User: How can a small helical binder grip a surface where exposed hydrophobic side chains lie among charged and polar groups? The target is a lysozyme from Fungi incertae sedis, and the binder has 71 residues.

Target sequence: MSTHANGSAKKEDSGDCCRAVNREGLDLIARWEGFVASPAPDPIGLPTVGYGHLCQQENCAEVKYEFPLTKATALQLLNDDIPKYAICLAKHLNDDVRLNDNQWAALVSWVYNVGCDNAKTSTLVKRLNGGADPNTVAKQELPKWNKAGGKVWQGLVNRRADEVRLFTTVPSKQ

Starting binder: MSYDMFRIKRAFEYYKNVMKNATDPEKLRETYEKGRKYLLEYGLETMDSEEDKEIIQKEIEELDKIYEELQ

Backbone model:
């Protein structure tokens, strides 16, 4: 009986327990984060590596894979990072919110990009918890997350649209 | 709900972690000064919301406290 994991607010007891993001979600995150093979500063000077991994130590010393990363080890690193964001999403969605694997992956991509604090207080999460139709909520709420520095960024607009596309695509096989 | 606040919080956590793992006083000071400067210049001085400014001010105060404790 475990998991839960269908977007339920089922409690995550250990750091290892969370609903996985499917391959379509991993590919979407990787596409929008871009590949960085060795530690490098992002545009605001923070060290990053892989697919959007924000390093926690100098030279990304916490990363268990050798540098330069391959795309395969960068995907492993992304998969290692995802549980933090998936747990956040699961914690703040009510048990009765049911999401298919594409819907789940799209929201995790959004949380990965905007962070847990923004996601947990969002109108998007509030409306899902209120029982609104998930596809309607995603179409209306995800596009609102398109700004950085007070300005609309076309890259964020395009990323949100790609996340809506994934969210509203019925998985071919569950 | 500000994407910029997420980035500022991530920077705060980074500098805090690097300070806690610094192995010598000069590295500690350099890391603290960089982190504090970042939170002031890219955080506090650029945010419009008083609520967001209060959050960043508390992060700066926490960075200051950690620096004092590690010296």
């Amino acid at each position: 009986m475990s998991t839960h994991a269908n977007g339920s607010a089922k409690k995550e007891d250990s750091g290892d327990c969370c609903r996985a993001v499917n391959r379509e979600g991993l590919d979407l995150i990787a596409r929008w984060e871009g590949f960085v093979a060795s530690p490098a500063p992002d545009p605001i000077g923070l060290p990053t590596v892989g697919y959007g991994h924000l390093c926690q130590q100098e030279n990304c010393a916490e990363v268990k894979y050798e540098f330069p990363l391959t795309k395969a080890t960068a995907l492993q690193l992304l998969n290692d990072d995802i549980p933090k964001y998936a747990i956040c999403l699961a914690k703040h969605l009510n048990d009765d919110v049911r999401l298919n694997d594409n819907q789940w992956a799209a929201l995790v991509s959004w949380v990965y990009n905007v962070g847990c604090d923004n996601a947990k207080t969002s109108t998007l999460v509030k409306r899902l918890n209120g029982g609104a139709d998930p596809n309607t909520v995603a179409k209306q709420e995800l596009p609102k997350w398109n700004k950085a520095g007070g300005k609309v960024w076309q890259g964020l607009v395009n990323r949100r649209a790609d996340e809506v596309r994934l969210f509203t695509t019925v998985p071919s096989k569950q | 709900m500000s994407y910029d606040m997420f980035r500022i919080k991530r920077a705060f956590e980074y500098y805090k972690n690097v300070m806690k793992n610094a192995t010598d006083p000069e590295k500690l000071r350099e890391t603290y000064e960089k982190g504090r400067k970042y939170l002031l210049e890219y955080g506090l001085e650029t945010m419009d919301s008083e609520e967001d400014k209060e959050i960043i001010q508390k992060e700066i105060e926490e960075l200051d406290k950690i620096y004092e404790e590690l010296q």

Reply: It has to cover nonpolar patches while leaving polar groups a partner or access to water. All structures and binding outcomes here are computational estimates, and none has been measured. Each design is compared with the parent sequence, the best one up to that point.

User: I'm tempted to drop Tyr14 to Asn from the panel. Would that mean missing a better binder?

Reply: No, drop it; predicted binding declines sharply. Tyr14, on the binder's first helix, lies against the target's Pro47, Gln56 and Gln57. With Asn, no reliable complex emerges, perhaps because a short amide cannot cover the same surface.

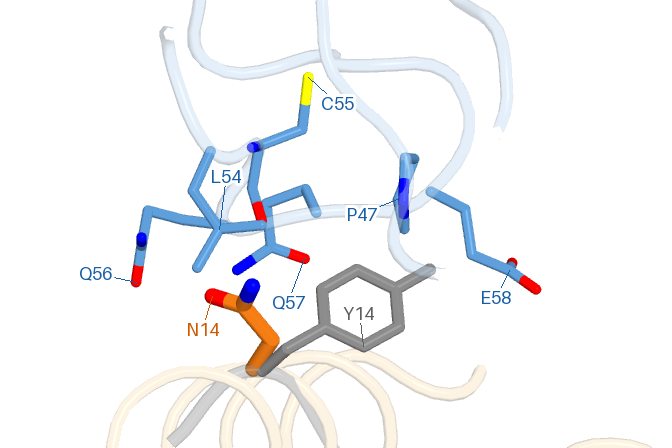
Tyr14 to Asn, overlaid on the parent pose near Pro47, Gln56 and Gln57, with the old side chain gray, the new orange and target residues blue. Here and below, any dashes link polar atoms that lie close in one sampled model; a bond that most other predictions lack is treated as absent in the text.

User: What happens to affinity when Asp4 to Leu and Tyr14 to Leu are introduced together?

Reply: Predicted affinity falls steeply, and the pose becomes uncertain. Asp4 normally touches the target's Ala148 and hydrogen-bonds to its Gly149 backbone. Leucine can supply neither that bond nor Tyr14's flat ring, so either edit could be responsible.

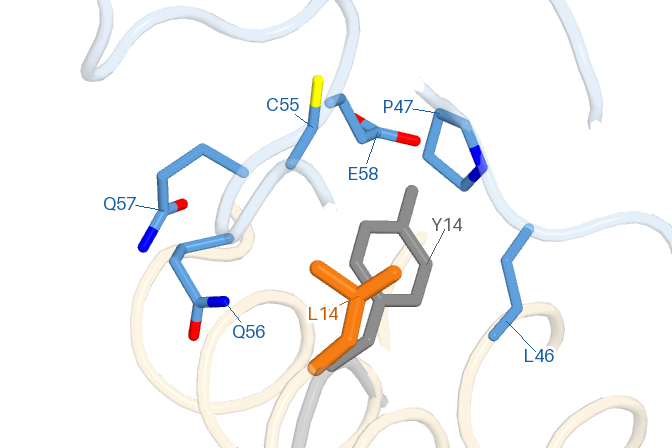
Tyr14 to Leu, overlaid on the parent pose near the target's Pro47, Gln56 and Gln57.

User: Would ordering Tyr3 to Phe give me a better binder?

Reply: No, an equivalent one is predicted. In the binder's opening loop, either ring meets the target's Asn113, Val114 and Ala148, suggesting the hydroxyl adds little. The binder's Asp4 and Phe6 each give up a contact, at no evident cost.

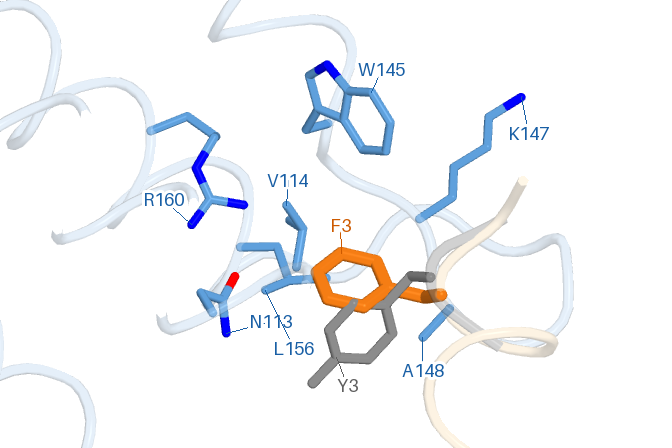
Tyr3 to Phe beside the target's Asn113, Val114 and Ala148.

User: Choose one label for Phe6 to Met with Val18 to Ala: beneficial, detrimental, or neutral.

Reply: Strongly detrimental, by prediction. On the first helix, Phe6 rests on the target's Asn113, Val114 and Gly115, and Val18 on its Gln57 and Glu58. The variant has no dependable pose. Both edits remove nonpolar bulk, and their effects cannot be separated.

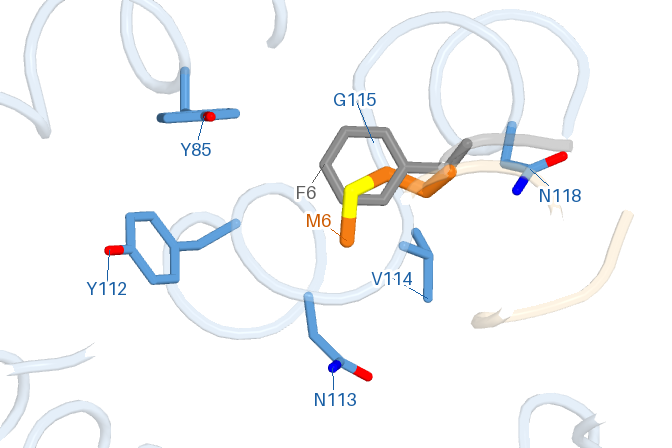
Phe6 to Met near the target's Asn113, Val114 and Gly115.

User: If I skip Ala11 to Leu, am I missing a better binder?

Reply: Yes, keep it; it is predicted to bind better. Ala11, on the first helix, reaches only the target's Leu46, while Leu spans Ile44 too, probably burying more of that hydrophobic strand and loop. The binder's Arg7, Tyr14 and Tyr38 gain contacts, though its Asn17 loses a hydrogen bond. Leu11 enters the parent sequence.

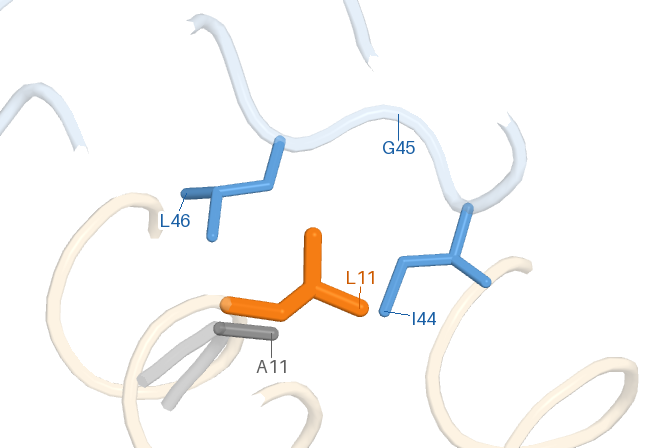
Ala11 to Leu beside the target's Ile44, Gly45 and Leu46.

User: How does affinity respond to Arg7 to His with Tyr15 to Phe?

Reply: Computed affinity drops sharply. Arg7 lies along the target's Leu54, whereas His only grazes Ile44. Binder position 15, also on the first helix, merely brushes the target either way, and the binder's first two residues let go of the target's Asn118. Losing arginine's reach and charge is a plausible cause, but is not tested alone.

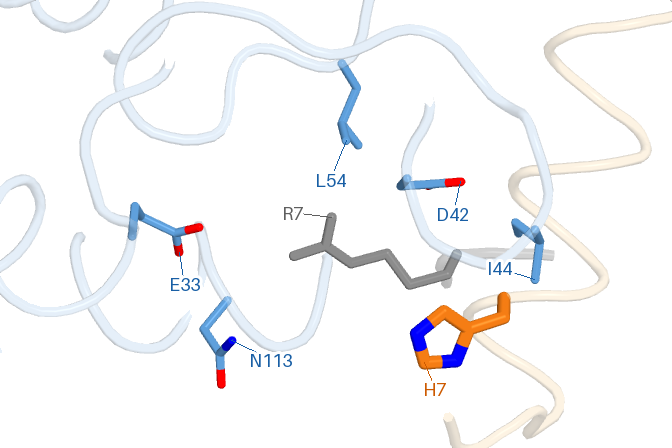
Arg7 to His near the target's Asp42, Ile44 and Leu54.

User: Would ordering Leu40 to Ile get me a better binder?

Reply: No, it is expected to be equivalent. Neither side chain at this second-helix position keeps contact with the target, which probably explains the tolerance, although the binder's Tyr38 slips off the target's Ile44.

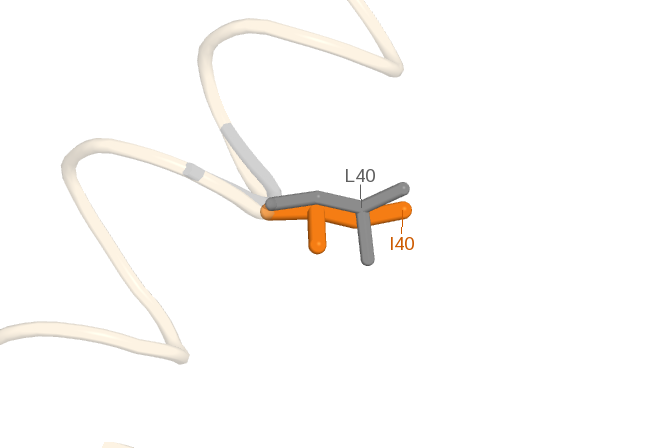
Leu40 to Ile, with no target residue close enough to draw.

User: Which label fits Arg10 to Gln with Val18 to Gly?

Reply: Detrimental, by a wide predicted margin. Arg10, on the first helix, packs against the target's Leu54 and hydrogen-bonds to that residue's backbone and to Tyr85. Gln retains only the packing. Gly18 abandons the target's Glu58 and may loosen the helix, while the binder's Phe6, Arg7 and Tyr14 also shed contacts. Either edit could contribute.

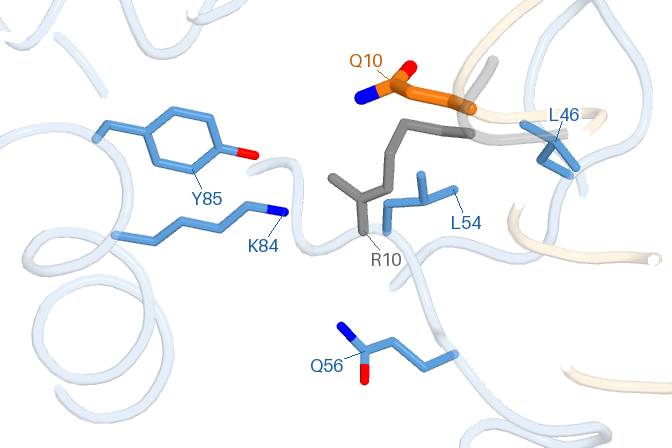
Arg10 to Gln near the target's Leu54, Lys84 and Tyr85.

User: Would dropping the pair Asp4 to Tyr and Arg10 to Met cost me a better binder?

Reply: No, modelled binding is about the same. Tyr4 trades a hydrogen bond for packing on the target's Ile44, Ala148 and Gly149. Met10 stays on the target's Leu54 without arginine's hydrogen bonds, but also without a positive charge beside its Lys84. Gains and losses may cancel.

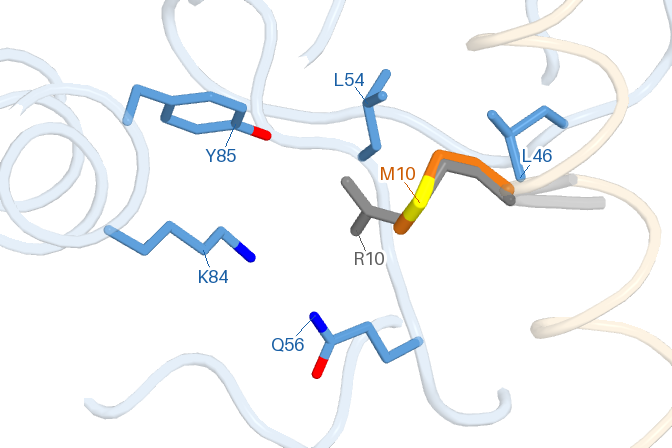
Arg10 to Met near the target's Leu54, Lys84 and Tyr85.

User: What happens to affinity with Tyr42 to His?

Reply: Predicted affinity rises, and His42 joins the parent sequence. Both rings sit on the binder's second helix against the target's Ile44, and the binder's Tyr38 loses its contact there. These contacts do not explain the gain.

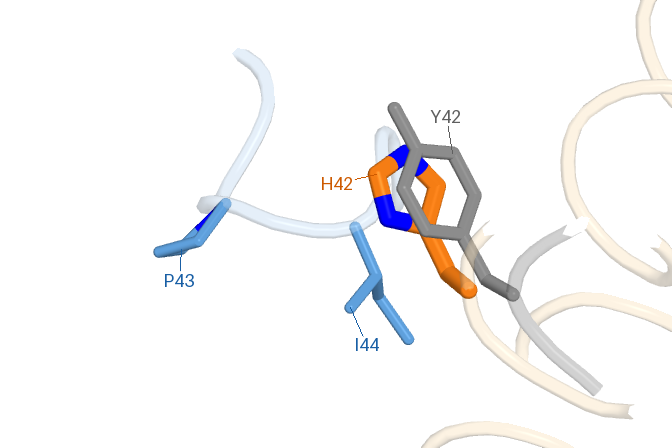
Tyr42 to His beside the target's Pro43 and Ile44.

User: Would I get a better binder by ordering Arg10 to Lys?

Reply: No, the prediction is an equivalent binder. Lys still lies on the target's Leu54, near the like charge of Lys84, but forms neither of arginine's hydrogen bonds. Those bonds therefore seem dispensable.

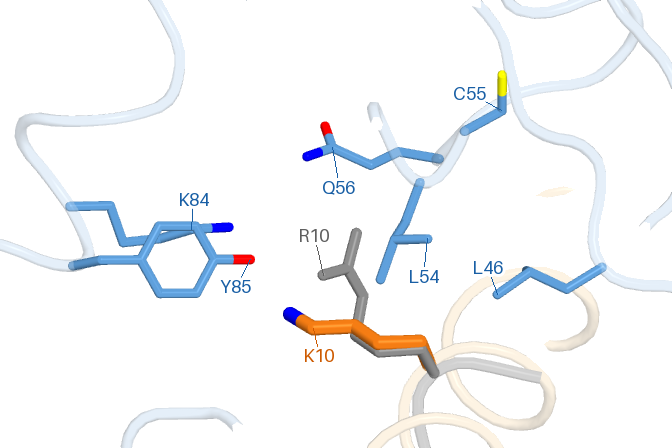
Arg10 to Lys near the target's Leu54, Lys84 and Tyr85.

User: Is Phe6 to Tyr with Tyr14 to Lys beneficial, detrimental, or neutral?

Reply: Severely detrimental in the predictions, with no trustworthy pose. In the parent sequence, Phe6 touches the target's Leu54, Tyr85 and Asn113 through Gly115, while Tyr14 covers its Leu46, Pro47 and Cys55 through Glu58. An added hydroxyl might crowd the first site, and lysine might cover the second poorly; the pair cannot distinguish these.

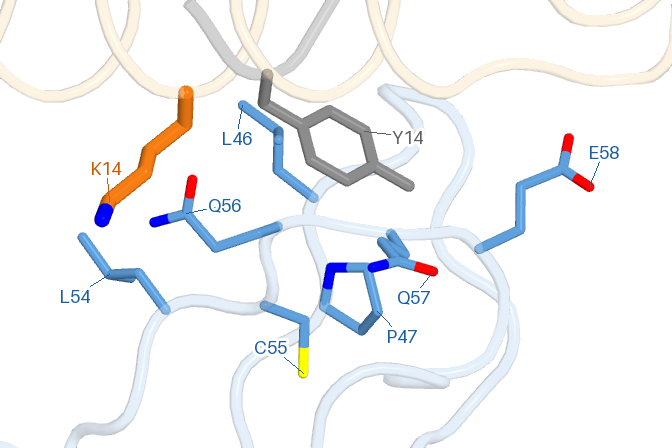
Tyr14 to Lys, overlaid on the parent pose near the target's Leu46, Pro47 and Cys55 through Glu58.

User: I'm inclined to leave out Arg10 to Ile. Would I miss a better binder?

Reply: No, leave it out; predicted binding declines. Ile touches the target's Leu46 and Leu54 without hydrogen bonding, and the binder's Arg7 comes off Leu54. Since Lys manages without those bonds, isoleucine's short, branched shape is the likelier problem.

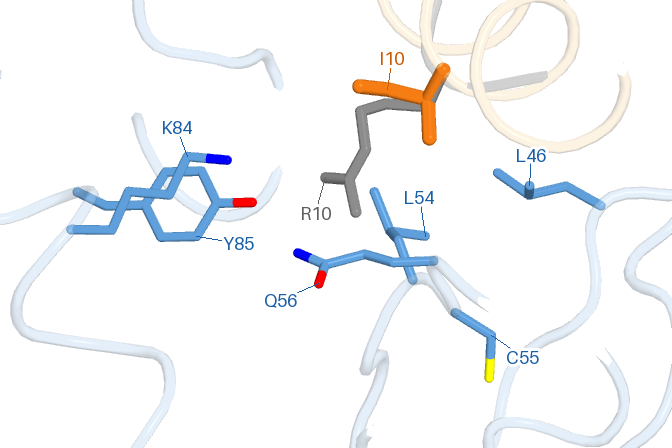
Arg10 to Ile near the target's Leu46, Leu54 and Tyr85.

User: What does Asn17 to Lys do to affinity?

Reply: Modelled affinity falls. Asn17, on the first helix, now hydrogen-bonds to the target's Gln56 backbone, whereas Lys just leans on Gln57. A short amide seems better matched to that backbone group.

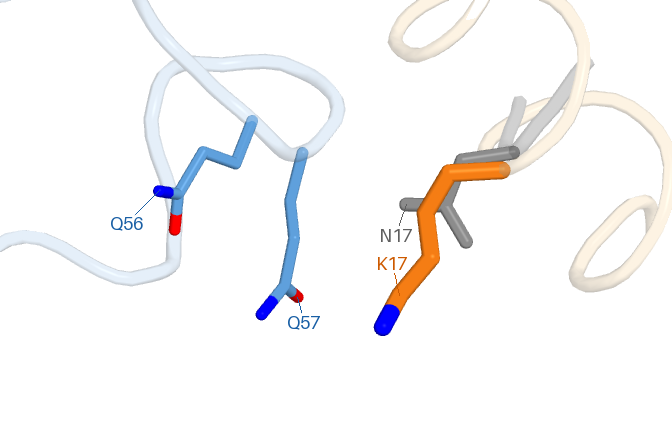
Asn17 to Lys beside the target's Gln56 and Gln57.

User: Would ordering Phe6 to Leu improve on what I have?

Reply: No, it is predicted to be a worse binder. Leu keeps the target's Leu54, Val114 and Gly115 but misses Tyr85 and Asn113. Hydrophobicity alone appears insufficient without the ring's breadth.

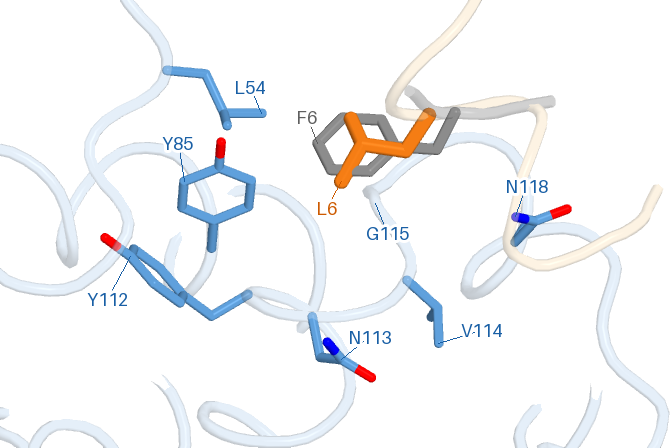
Phe6 to Leu among the target's Leu54, Tyr85, Asn113, Val114 and Gly115.

User: How would you label Met1 to Gln with Arg10 to Met?

Reply: Beneficial, as predicted, and both edits are kept. Met1 rests on the target's Asp117 and Asn118. Gln1 instead packs on its Lys144 and Trp145, making backbone-to-backbone hydrogen bonds with Lys144, Asn146 and Lys147. The binder's Ser2 moves from Asn118 to Lys147, and its Tyr3 gains Leu156. Met10 keeps the target's Leu54, giving up hydrogen bonds but removing the charge near Lys84. Either change may help, and neither is tested alone.

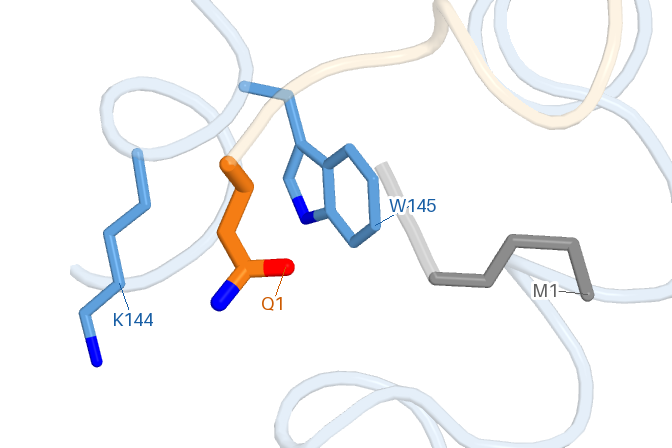
Met1 to Gln near the target's Lys144 and Trp145, with the old binder overlaid on the new pose.

User: Which design is best overall?

Reply: This last one, carrying Gln1, Met10, Leu11 and His42. It is predicted to bind far better than the starting binder, with a confidently modelled interface.

Final binder: QSYDMFRIKMLFEYYKNVMKNATDPEKLRETYEKGRKYLLEHGLETMDSEEDKEIIQKEIEELDKIYEELQ

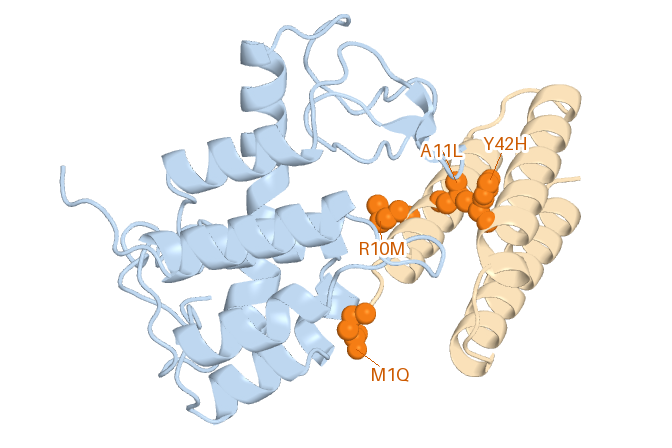
The final complex, with the target pale blue, the binder pale orange and side chains that differ from the start as orange spheres.

User: So what does this target want from a binder?

Reply: The predictions favor a first helix with broad rings at Phe6 and Tyr14, and Leu11 covering the target's Ile44 and Leu46. Binder position 10 suits a long, unbranched side chain against the target's Leu54: Arg, Lys or, in paired edits, Met. Position 3 accepts Tyr or Phe, and His is favored over Tyr at 42.

Around that core, the favored design hydrogen-bonds to the target's backbone through Gln1, Ser2, Asp4 and Asn17. Its Arg7, Lys9 and Lys27 form salt bridges with the target's Asp42, Asp117 and Glu58, respectively.

The predictions argue against replacing the ring at binder position 6 or 14, and against Ile10 or Lys17. Shortening Arg7 or Val18 also looks risky, though that evidence comes only from paired edits.